# Side-chain swaps in a nanobody against a GNAT-family protein

The target, a predicted GNAT-family N-acyltransferase from Eubacteriales, or possibly one domain of it: MFEFKITDTATDDSKFIRFTVFCDEQGVQKSHEIDELDDNKEAKHIVMYDNGKPIATSRFYKEHGDTWHAGRIAVLKEYRGTGCGRKVLEKAEEEMKKLGAKESFISAQTQAQGFYEALGYKAYGDVYPEEDIPHIAMKKEL

The starting binder, a 113-residue nanobody: EVQLVESGGGVVQPGGSLRLSCVASRIDYVLGNMAWYRQTPGNQRDWLATISKFGRTSYADSVKGRFTVSRDNAKNTVYLQMNSLRPEDTALYYCRDIVFDYWGQGTLVTVSS

The predicted pose of the binder on its target:
């Protein structure tokens, strides 16, 4: 059974997953991975656990009006392809809806576009790099 | 609907500097994650720089070290400081709000001797 914890700041568990996936695997510099949202209490941070083991994480915050921004979605390698990414994003969407969100925005790596499309997100606008990785804006009505 | 407004373009000699500004047309709209692009006639828009809502920046290799994107949240304004300008920097410069895909009409920068 999977469990979720939601916090107002990044935790050691959420940072561990993010550093493992984004820094160790994808090459993002560690100092670039952490930002002000990790400790300024404007975002909510989700960690998904499998029997106490932290395995996936996401982060979300209010962007503007009824649009909220989900991101930092990461799943440990051994749990990929098992639906954990869907679950941790759906948990974020559920929590955003409770807080009044009508729309979820993701700055998606283009290599993950298909994953988000399967979850109901639609891409728009031009591709733009972040951390030298191509991204595309995607949004979903909640 | 929000319209972005770029300003600060002009004519400058090679090696010169300009600072571009980007504001929203509506006072009640807070600028989000913003990007600068440029375009020459007959070409696709080129991405130059991005600045996140919280100040994280990234740059295209072609402008790294010469251009600096910054923001002043008290003025709700994003800037592009352009130094060491070259003739190939001549273009129409646009700002973009990434989340809502708002664009301005552009401000022209001409670098010529």
């Amino acid at each position: 059974m999977f469990e979720f914890k939601i916090t107002d700041t990044a935790t050691d568990d959420s940072k561990f997953i993010r550093f493992t996936v984004f820094c160790d695997e994808q090459g993002v510099q560690k100092s670039h991975e952490i930002d002000e949202l990790d400790d300024n209490k404007e975002a909510k941070h989700i960690v998904m656990y499998d029997n106490g083991k932290p395995i996936a994480t996401s982060r979300f915050y209010k962007e503007h009006g009824d649009t909220w921004h989900a991101g930092r979605i990461a799943v440990l390698k051994e749990y990929r392809g098992t639906g954990c990414g869907r679950k941790v994003l759906e948990k974020a969407e559920e929590e955003m809806k409770k807080l009044g969100a009508k729309e979820s925005f993701i700055s998606a790596q283009t290599q993950a576009q298909g994953f988000y499309e399967a979850l109901g997100y639609k891409a728009y606008g031009d591709v733009y790099p972040e951390e030298d990785i191509p991204h595309i804006a995607m949004k979903k009505e909640l | 609907e929000v319209q972005l407004v770029e300003s600060g373009g002009g004519v400058v000699q090679p090696g010169g500097s300009l600072r571009l500004s980007c504001v929203a047309s509506r006072i009640d709209y807070v600028l989000g994650n913003m990007a600068w692009y440029r375009q020459t006639p007959g070409n696709q828009r080129d991405w130059l720089a991005t600045i996140s809502k919280f100040g994280r920046t990234s740059y295209a290799d072609s402008v790294k070290g010469r251009f600096t994107v910054s923001r002043d949240n008290a003025k709700n304004t994003v800037y592009l400081q352009m130094n060491s300008l070259r003739p190939e920097d001549t273009a129409l410069y646009y700002c973009r709000d990434i989340v809502f895909d708002y664009w301005g009409q552009g401000t022209l920068v001409t670098v010529s001797s």

The site spanned the target's helical His32 and Leu37, strand residues including Glu63, His64, Phe105 and Tyr128, and loop residues such as Tyr124, Asp126 and Glu131. It mixed aromatic surfaces with many acidic side chains.

All structures and outcomes described here were computed, and none was measured. Each design was made from, and compared with, the best one so far, called the template. Numbering is sequential along each chain and follows no antibody scheme.

## Gly32 to Leu, Arg56 to Asp and Arg96 to Tyr

Given these three swaps, the binder was predicted to bind worse. In the template, Gly32 of CDR1 grazed the target's Glu63. Arg56 of CDR2 hydrogen-bonded to the backbone of target His32 and Ile34, and Arg96 of CDR3 to that of Asp126. The variant could not be placed reliably. Trading two positive charges for a negative one may have suited this acidic site poorly, but no swap could be singled out.

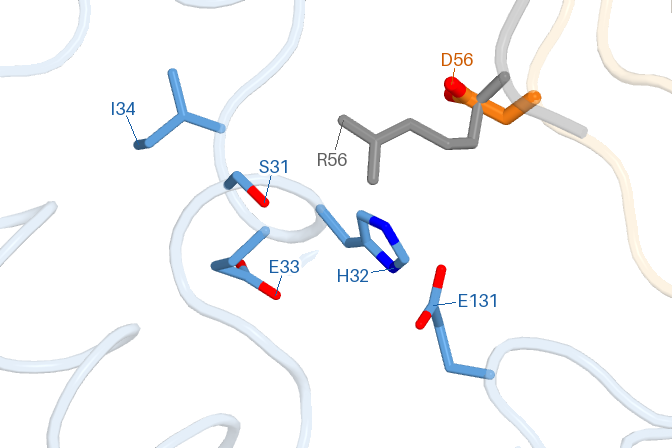
Arg56 to Asp near target His32, Ile34 and Glu131, with the old side chain gray, the new one orange and the target's residues blue. These views use one predicted model apiece and draw its polar contacts as dashes; the text goes by what most predictions agree on, which may be fewer bonds.

## Arg56 to Ser

Put simply, this swap left the modelled binding about as it was. Serine made no lasting contact, giving up the arginine's backbone hydrogen bonds and its packing against target His32. Those contacts were apparently dispensable. The template kept Arg56.

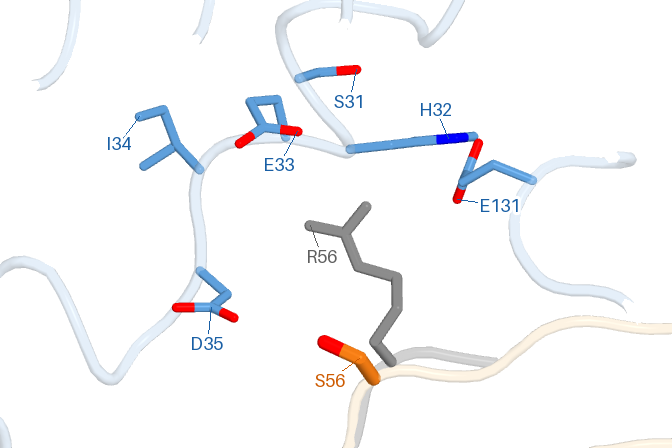
Arg56 to Ser near target His32, Ile34 and Asp35.

## Lys53 to Thr and Ser58 to Arg

Judged against the template, this CDR2 variant had a far looser predicted hold. Lys53 had formed a salt bridge with target Glu63, while Ser58 only brushed Pro129. No dependable binding arrangement emerged. The loss of the charge pair, crowding by the long arginine, or both could have been responsible.

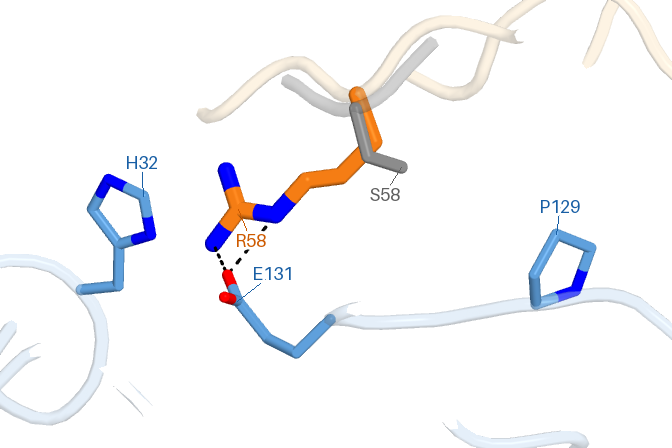
Ser58 to Arg near target His32, Pro129 and Glu131.

## Gly32 to Ser, Asn33 to Tyr and Ser58 to Asp

This variant's computed binding was stronger than the template's. All three original residues had made only glancing contact. Now Ser32 packed against target Glu63, while Tyr33 in CDR1 lay against Phe105 and Tyr128 and hydrogen-bonded to Glu130. Asp58 rested on target Glu130 and hydrogen-bonded to the backbone of Glu131, despite their like charges.

Elsewhere, the binder's Val30, Phe54 and Ile98 gained packing against target His64, Tyr61 and Phe105, respectively. Arg96 lost its backbone bond to target Asp126, and Phe100 its contact with Glu63. Tyrosine plausibly suited its place by offering a ring to the aromatics and a hydroxyl to the acid, although the gain belonged to the swaps together. All three entered the template.

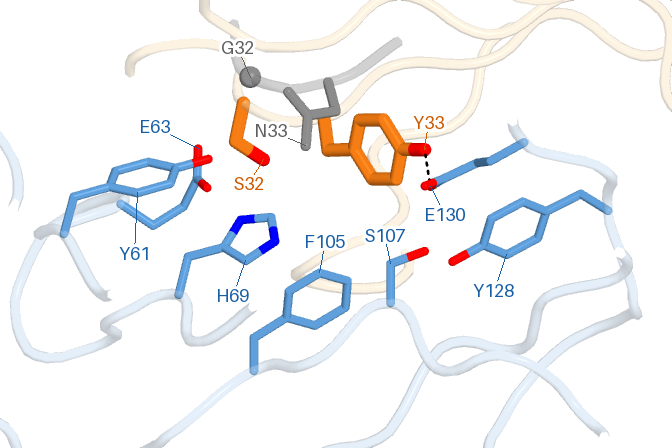
Asn33 to Tyr and Gly32 to Ser near target Glu63, Phe105, Tyr128 and Glu130.

## Ser52 to Thr

With this CDR2 swap, the binder was expected to bind much as before. Neither residue touched the target consistently, so the added methyl group apparently had little to act on. Ser52 stayed.

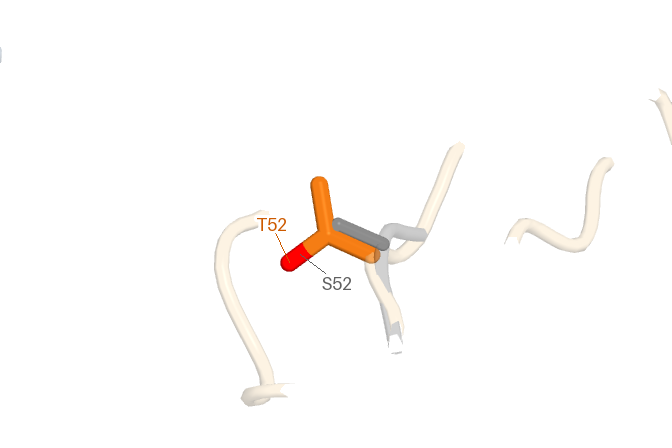
Ser52 to Thr, with no target residue close enough to draw.

## Phe54 to Arg and Arg96 to Thr

In short, these swaps made the modelled binder stick less tightly. Phe54 in CDR2 had nestled against target Glu36, Leu37, Glu42 and Tyr61. Arginine reached only the first two and formed no salt bridge with the nearby acids. Thr96 gave up a salt bridge that Arg96 made with target Asp126 in the template, though framework Arg45 gained one with that residue. The missing ring was a plausible cause, but was not tested alone here.

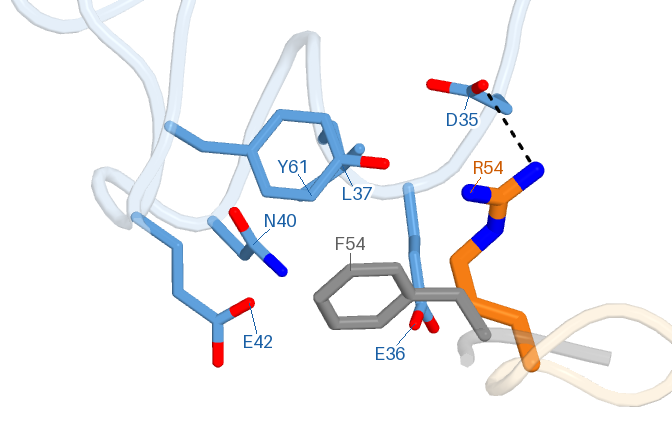
Phe54 to Arg near target Glu36, Leu37, Glu42 and Tyr61.

## Phe54 to Leu and Ile98 to Tyr

Against the template, this variant's computed grip was far weaker. Leu54 was hydrophobic, yet it too lost target Glu42 and Tyr61. In CDR3, Tyr98 kept the isoleucine's backbone bond to target Tyr124 and its packing on Tyr128, but lost Phe105. The binder's Trp47 also came off target Tyr128, and Asp58 off Glu130. Shape, beyond hydrophobicity, seemed to matter at one or both positions.

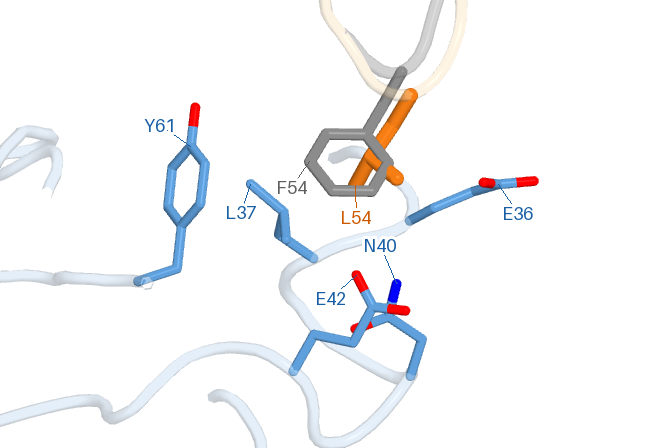
Phe54 to Leu near target Leu37, Glu42 and Tyr61.

## Tyr33 to Thr, Arg56 to Tyr and Val99 to Gln

The predicted binding of this design fell far below the template's, and its position on the target was uncertain. The swaps removed Tyr33's ring and Arg56's charge. They also put a longer, polar side chain in CDR3, where Val99 had packed against target Glu63 and Phe105. Disturbing two of the binder's contacts with Phe105 at once may have been costly.

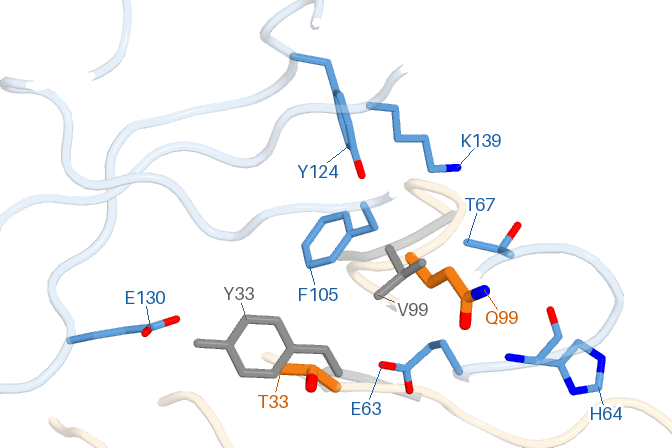
Val99 to Gln and Tyr33 to Thr, laid onto the earlier design's pose, near target Glu63, Phe105 and Glu130.

## Arg56 to Tyr and Asp58 to Glu

A binder carrying this pair was expected to bind worse. Tyr56 packed against target Asp35 in place of the arginine's contacts with His32 and Ile34. Glu58 kept the backbone bond to target Glu131, but lost Glu130 and approached Asp132. The binder's Tyr33 and Ile98 both left target Phe105, and Phe54 left Glu42. Since serine had been tolerated at position 56, added bulk or charge repulsion seemed a likelier cause than the lost arginine bonds.

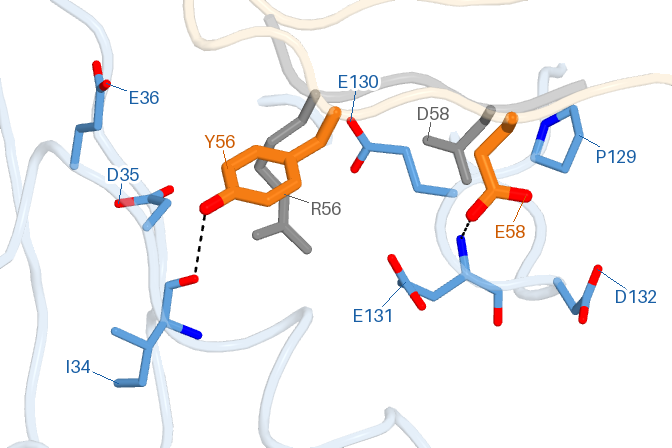
Asp58 to Glu and Arg56 to Tyr near target Asp35, Glu130, Glu131 and Asp132.

## Tyr33 to Met and Asp101 to Leu

Simply put, these swaps loosened the predicted binding. Met33 still touched target Tyr128 and made a backbone bond to Glu63, but lost Phe105 and the hydrogen bond to Glu130. Leu101 in CDR3 kept the aspartate's contact with target Tyr124 and added Gly125. Meanwhile, the binder's Ile98 lost target Phe105 and its bond to Tyr124, and Trp47 lost Tyr128. Flexible methionine may have been a poor stand-in for the ring and hydroxyl, though Leu101 could have contributed.

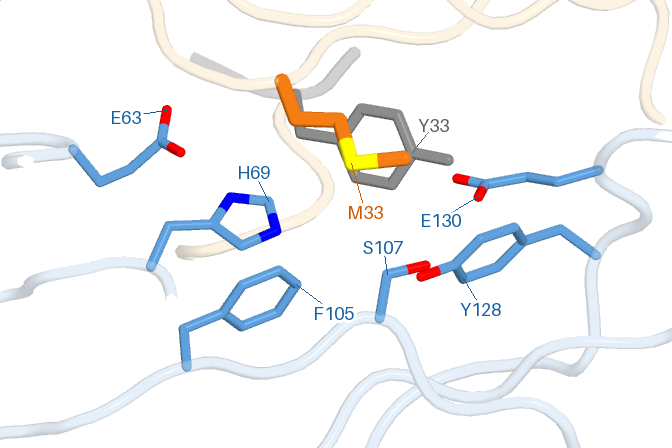
Tyr33 to Met near target Phe105, Tyr128 and Glu130.

## Val30 to Phe, Tyr33 to Glu and Val99 to Ile

Compared with the template, this variant held the target less firmly in the model. Phe30 in CDR1 lost the valine's packing on target His64. Glu33 merely skimmed target His69, and an acid seemed ill suited to replace a hydrogen-bond donor to Glu130. Ile99 preserved the valine's packing but dropped a backbone bond to target Lys139. The binder's Ser32 and Lys53 also lost contacts with target Glu63, and Trp47 with Tyr128.

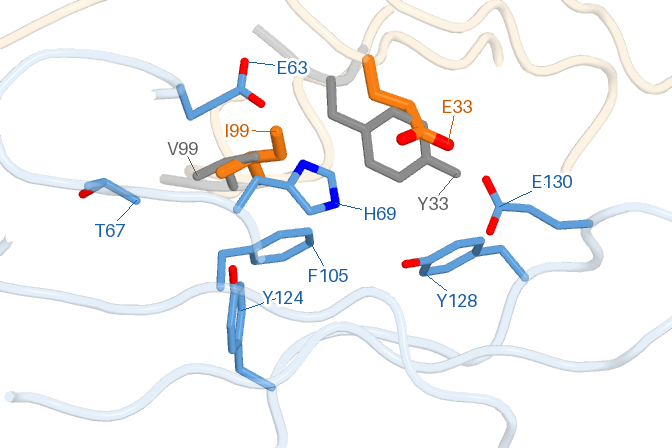
Val99 to Ile and Tyr33 to Glu near target Glu63, Phe105, Tyr128 and Glu130.

## Phe54 to Leu and Phe100 to Tyr

For this variant, computed binding was weaker than the template's. Tyr100 in CDR3 kept the phenylalanine's packing on target His64 and Thr67 and added hydrogen bonds to both. Leu54, however, retained only target Leu37, and Asp58 slipped off Glu130. Any benefit from the new bonds was apparently outweighed.

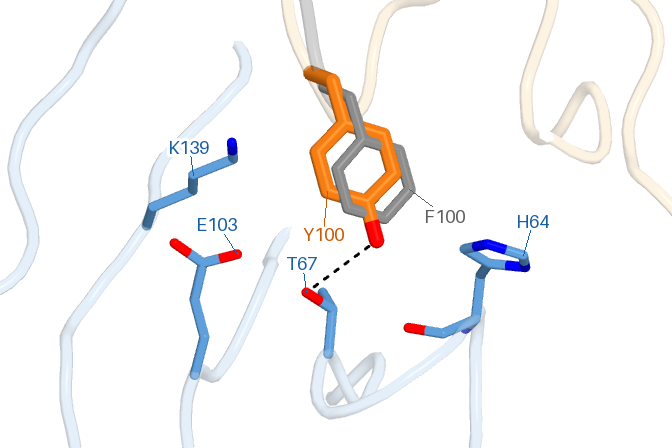
Phe100 to Tyr near target His64, Thr67 and Lys139.

## Phe100 to Asn

Given this single swap, the binder was predicted to bind better. Asparagine gave up the ring's packing on target His64 and Thr67 and hydrogen-bonded to Lys139. In CDR1, Val30 exchanged its packing on target His64 for a backbone hydrogen bond, and Ser32 gained a hydrogen bond to Glu63. A smaller polar residue may have let the neighboring loop settle more favorably. Asn100 joined the template.

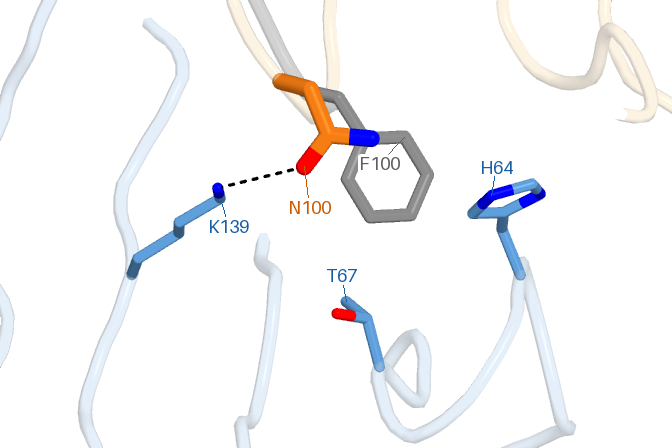
Phe100 to Asn near target His64, Thr67 and Lys139.

## Val99 to Ser, Asn100 to Asp and Asp101 to Gly

In plain terms, these swaps made the modelled binder stick far less tightly. Ser99 kept the valine's contacts, and both it and Asp100 hydrogen-bonded to target His64. Asp100 also formed a salt bridge with target Lys139, though close to the like-charged Glu103. Gly101 lost the packing on target Tyr124. With so much gained, the contacts did not readily explain the size of the drop. Reduced hydrophobic burial or a floppier CDR3 were possibilities.

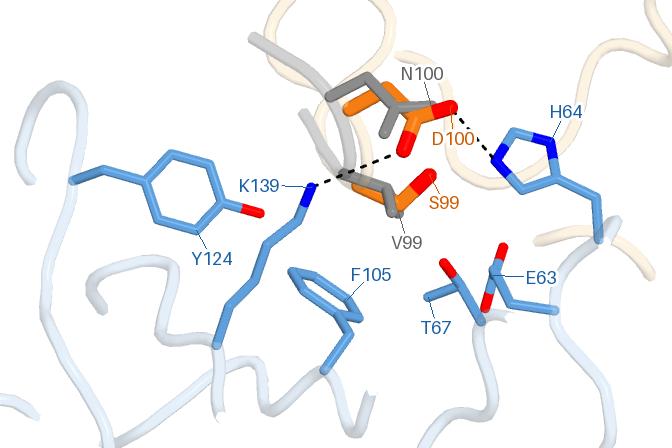
Val99 to Ser and Asn100 to Asp near target His64, Phe105 and Lys139.

## Phe54 to Gly

Set against the template, this variant's predicted hold was looser. Glycine only grazed target Asp35, Glu36 and Leu37, leaving Glu42 and Tyr61. The binder's Lys53 gained packing on target Tyr61, evidently without making up the loss. As a lone swap, this was the clearest evidence that Phe54 contributed, in keeping with the arginine and leucine designs.

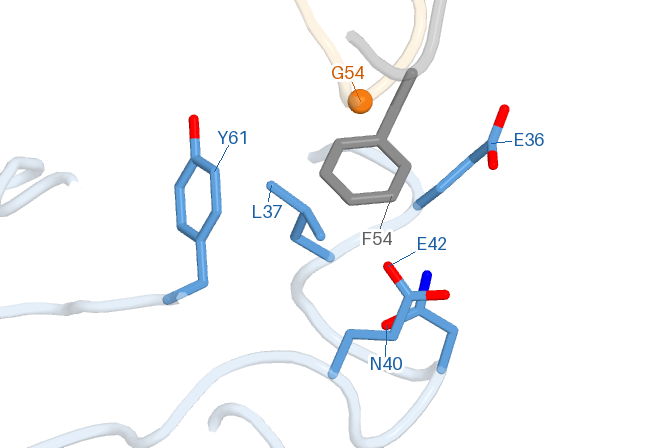
Phe54 to Gly near target Glu36, Leu37, Glu42 and Tyr61.

## Arg96 to Leu and Asn100 to Ser

This variant's predicted binding was stronger than the template's, although neither new residue kept steady contact with the target. Arg96 had by then only skirted target Asp126 and its neighbors, and Ser100 surrendered the bond to Lys139. Elsewhere, the binder's Arg45 gained a salt bridge with target Asp126, while Ser32 gained packing on His64 and lost its hydrogen bond to Glu63. The benefit was probably indirect and could not be assigned to either swap. Both were kept.

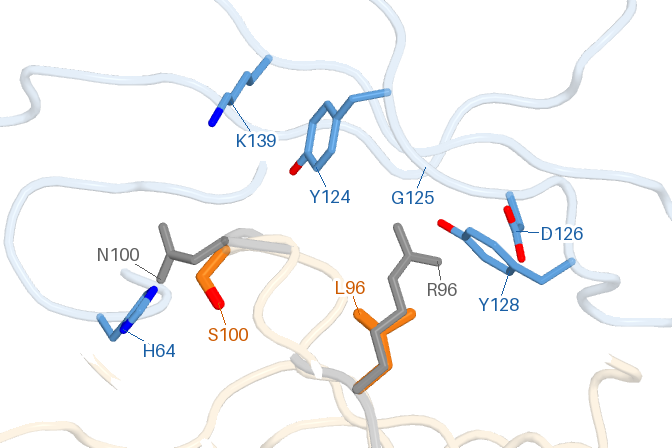
Asn100 to Ser and Arg96 to Leu near target His64, Asp126 and Lys139.

## The resulting binder

The best design overall carried Ser32, Tyr33, Asp58, Leu96 and Ser100: EVQLVESGGGVVQPGGSLRLSCVASRIDYVLSYMAWYRQTPGNQRDWLATISKFGRTDYADSVKGRFTVSRDNAKNTVYLQMNSLRPEDTALYYCLDIVSDYWGQGTLVTVSS

It was predicted to bind far better than the starting nanobody, with moderate confidence in the modelled interface.

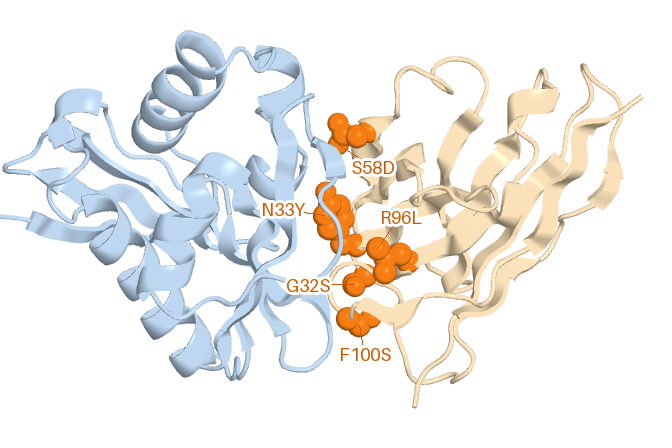
The whole final complex, with the target pale blue, the binder pale orange and the side chains that differ from the start as orange spheres.

## What the target wanted from a binder

The predictions favored an aromatic ring at binder position 54, against target Leu37, Glu42 and Tyr61. They also favored Tyr33, Ile98 and Val99 gathered around target Phe105, with Tyr33 reaching Tyr128 and Glu130, and the CDR3 backbone bonded to Tyr124. Every design that replaced one of these four residues fared worse, though only Phe54 was changed alone.

Around this core, the favored binder placed a small Ser32 by target Glu63 and His64, Lys53 by the backbone of Lys62 and Glu63, and a short Asp58 by the backbone of Glu131. Framework Arg45 paired with target Asp126, Trp47 covered Tyr128 and Pro129, and Asp101 rested on Tyr124. Position 100 did best with a small, neutral, polar residue. Position 96 did not need arginine, and conservative or smaller hydroxyl residues were tolerated at 52 and 56.

The predictions argued against removing the rings at 33 and 54 and, more tentatively, against longer side chains at 58 or bulkier ones at 98. Additional hydrogen bonds and salt bridges were no guarantee of better computed binding.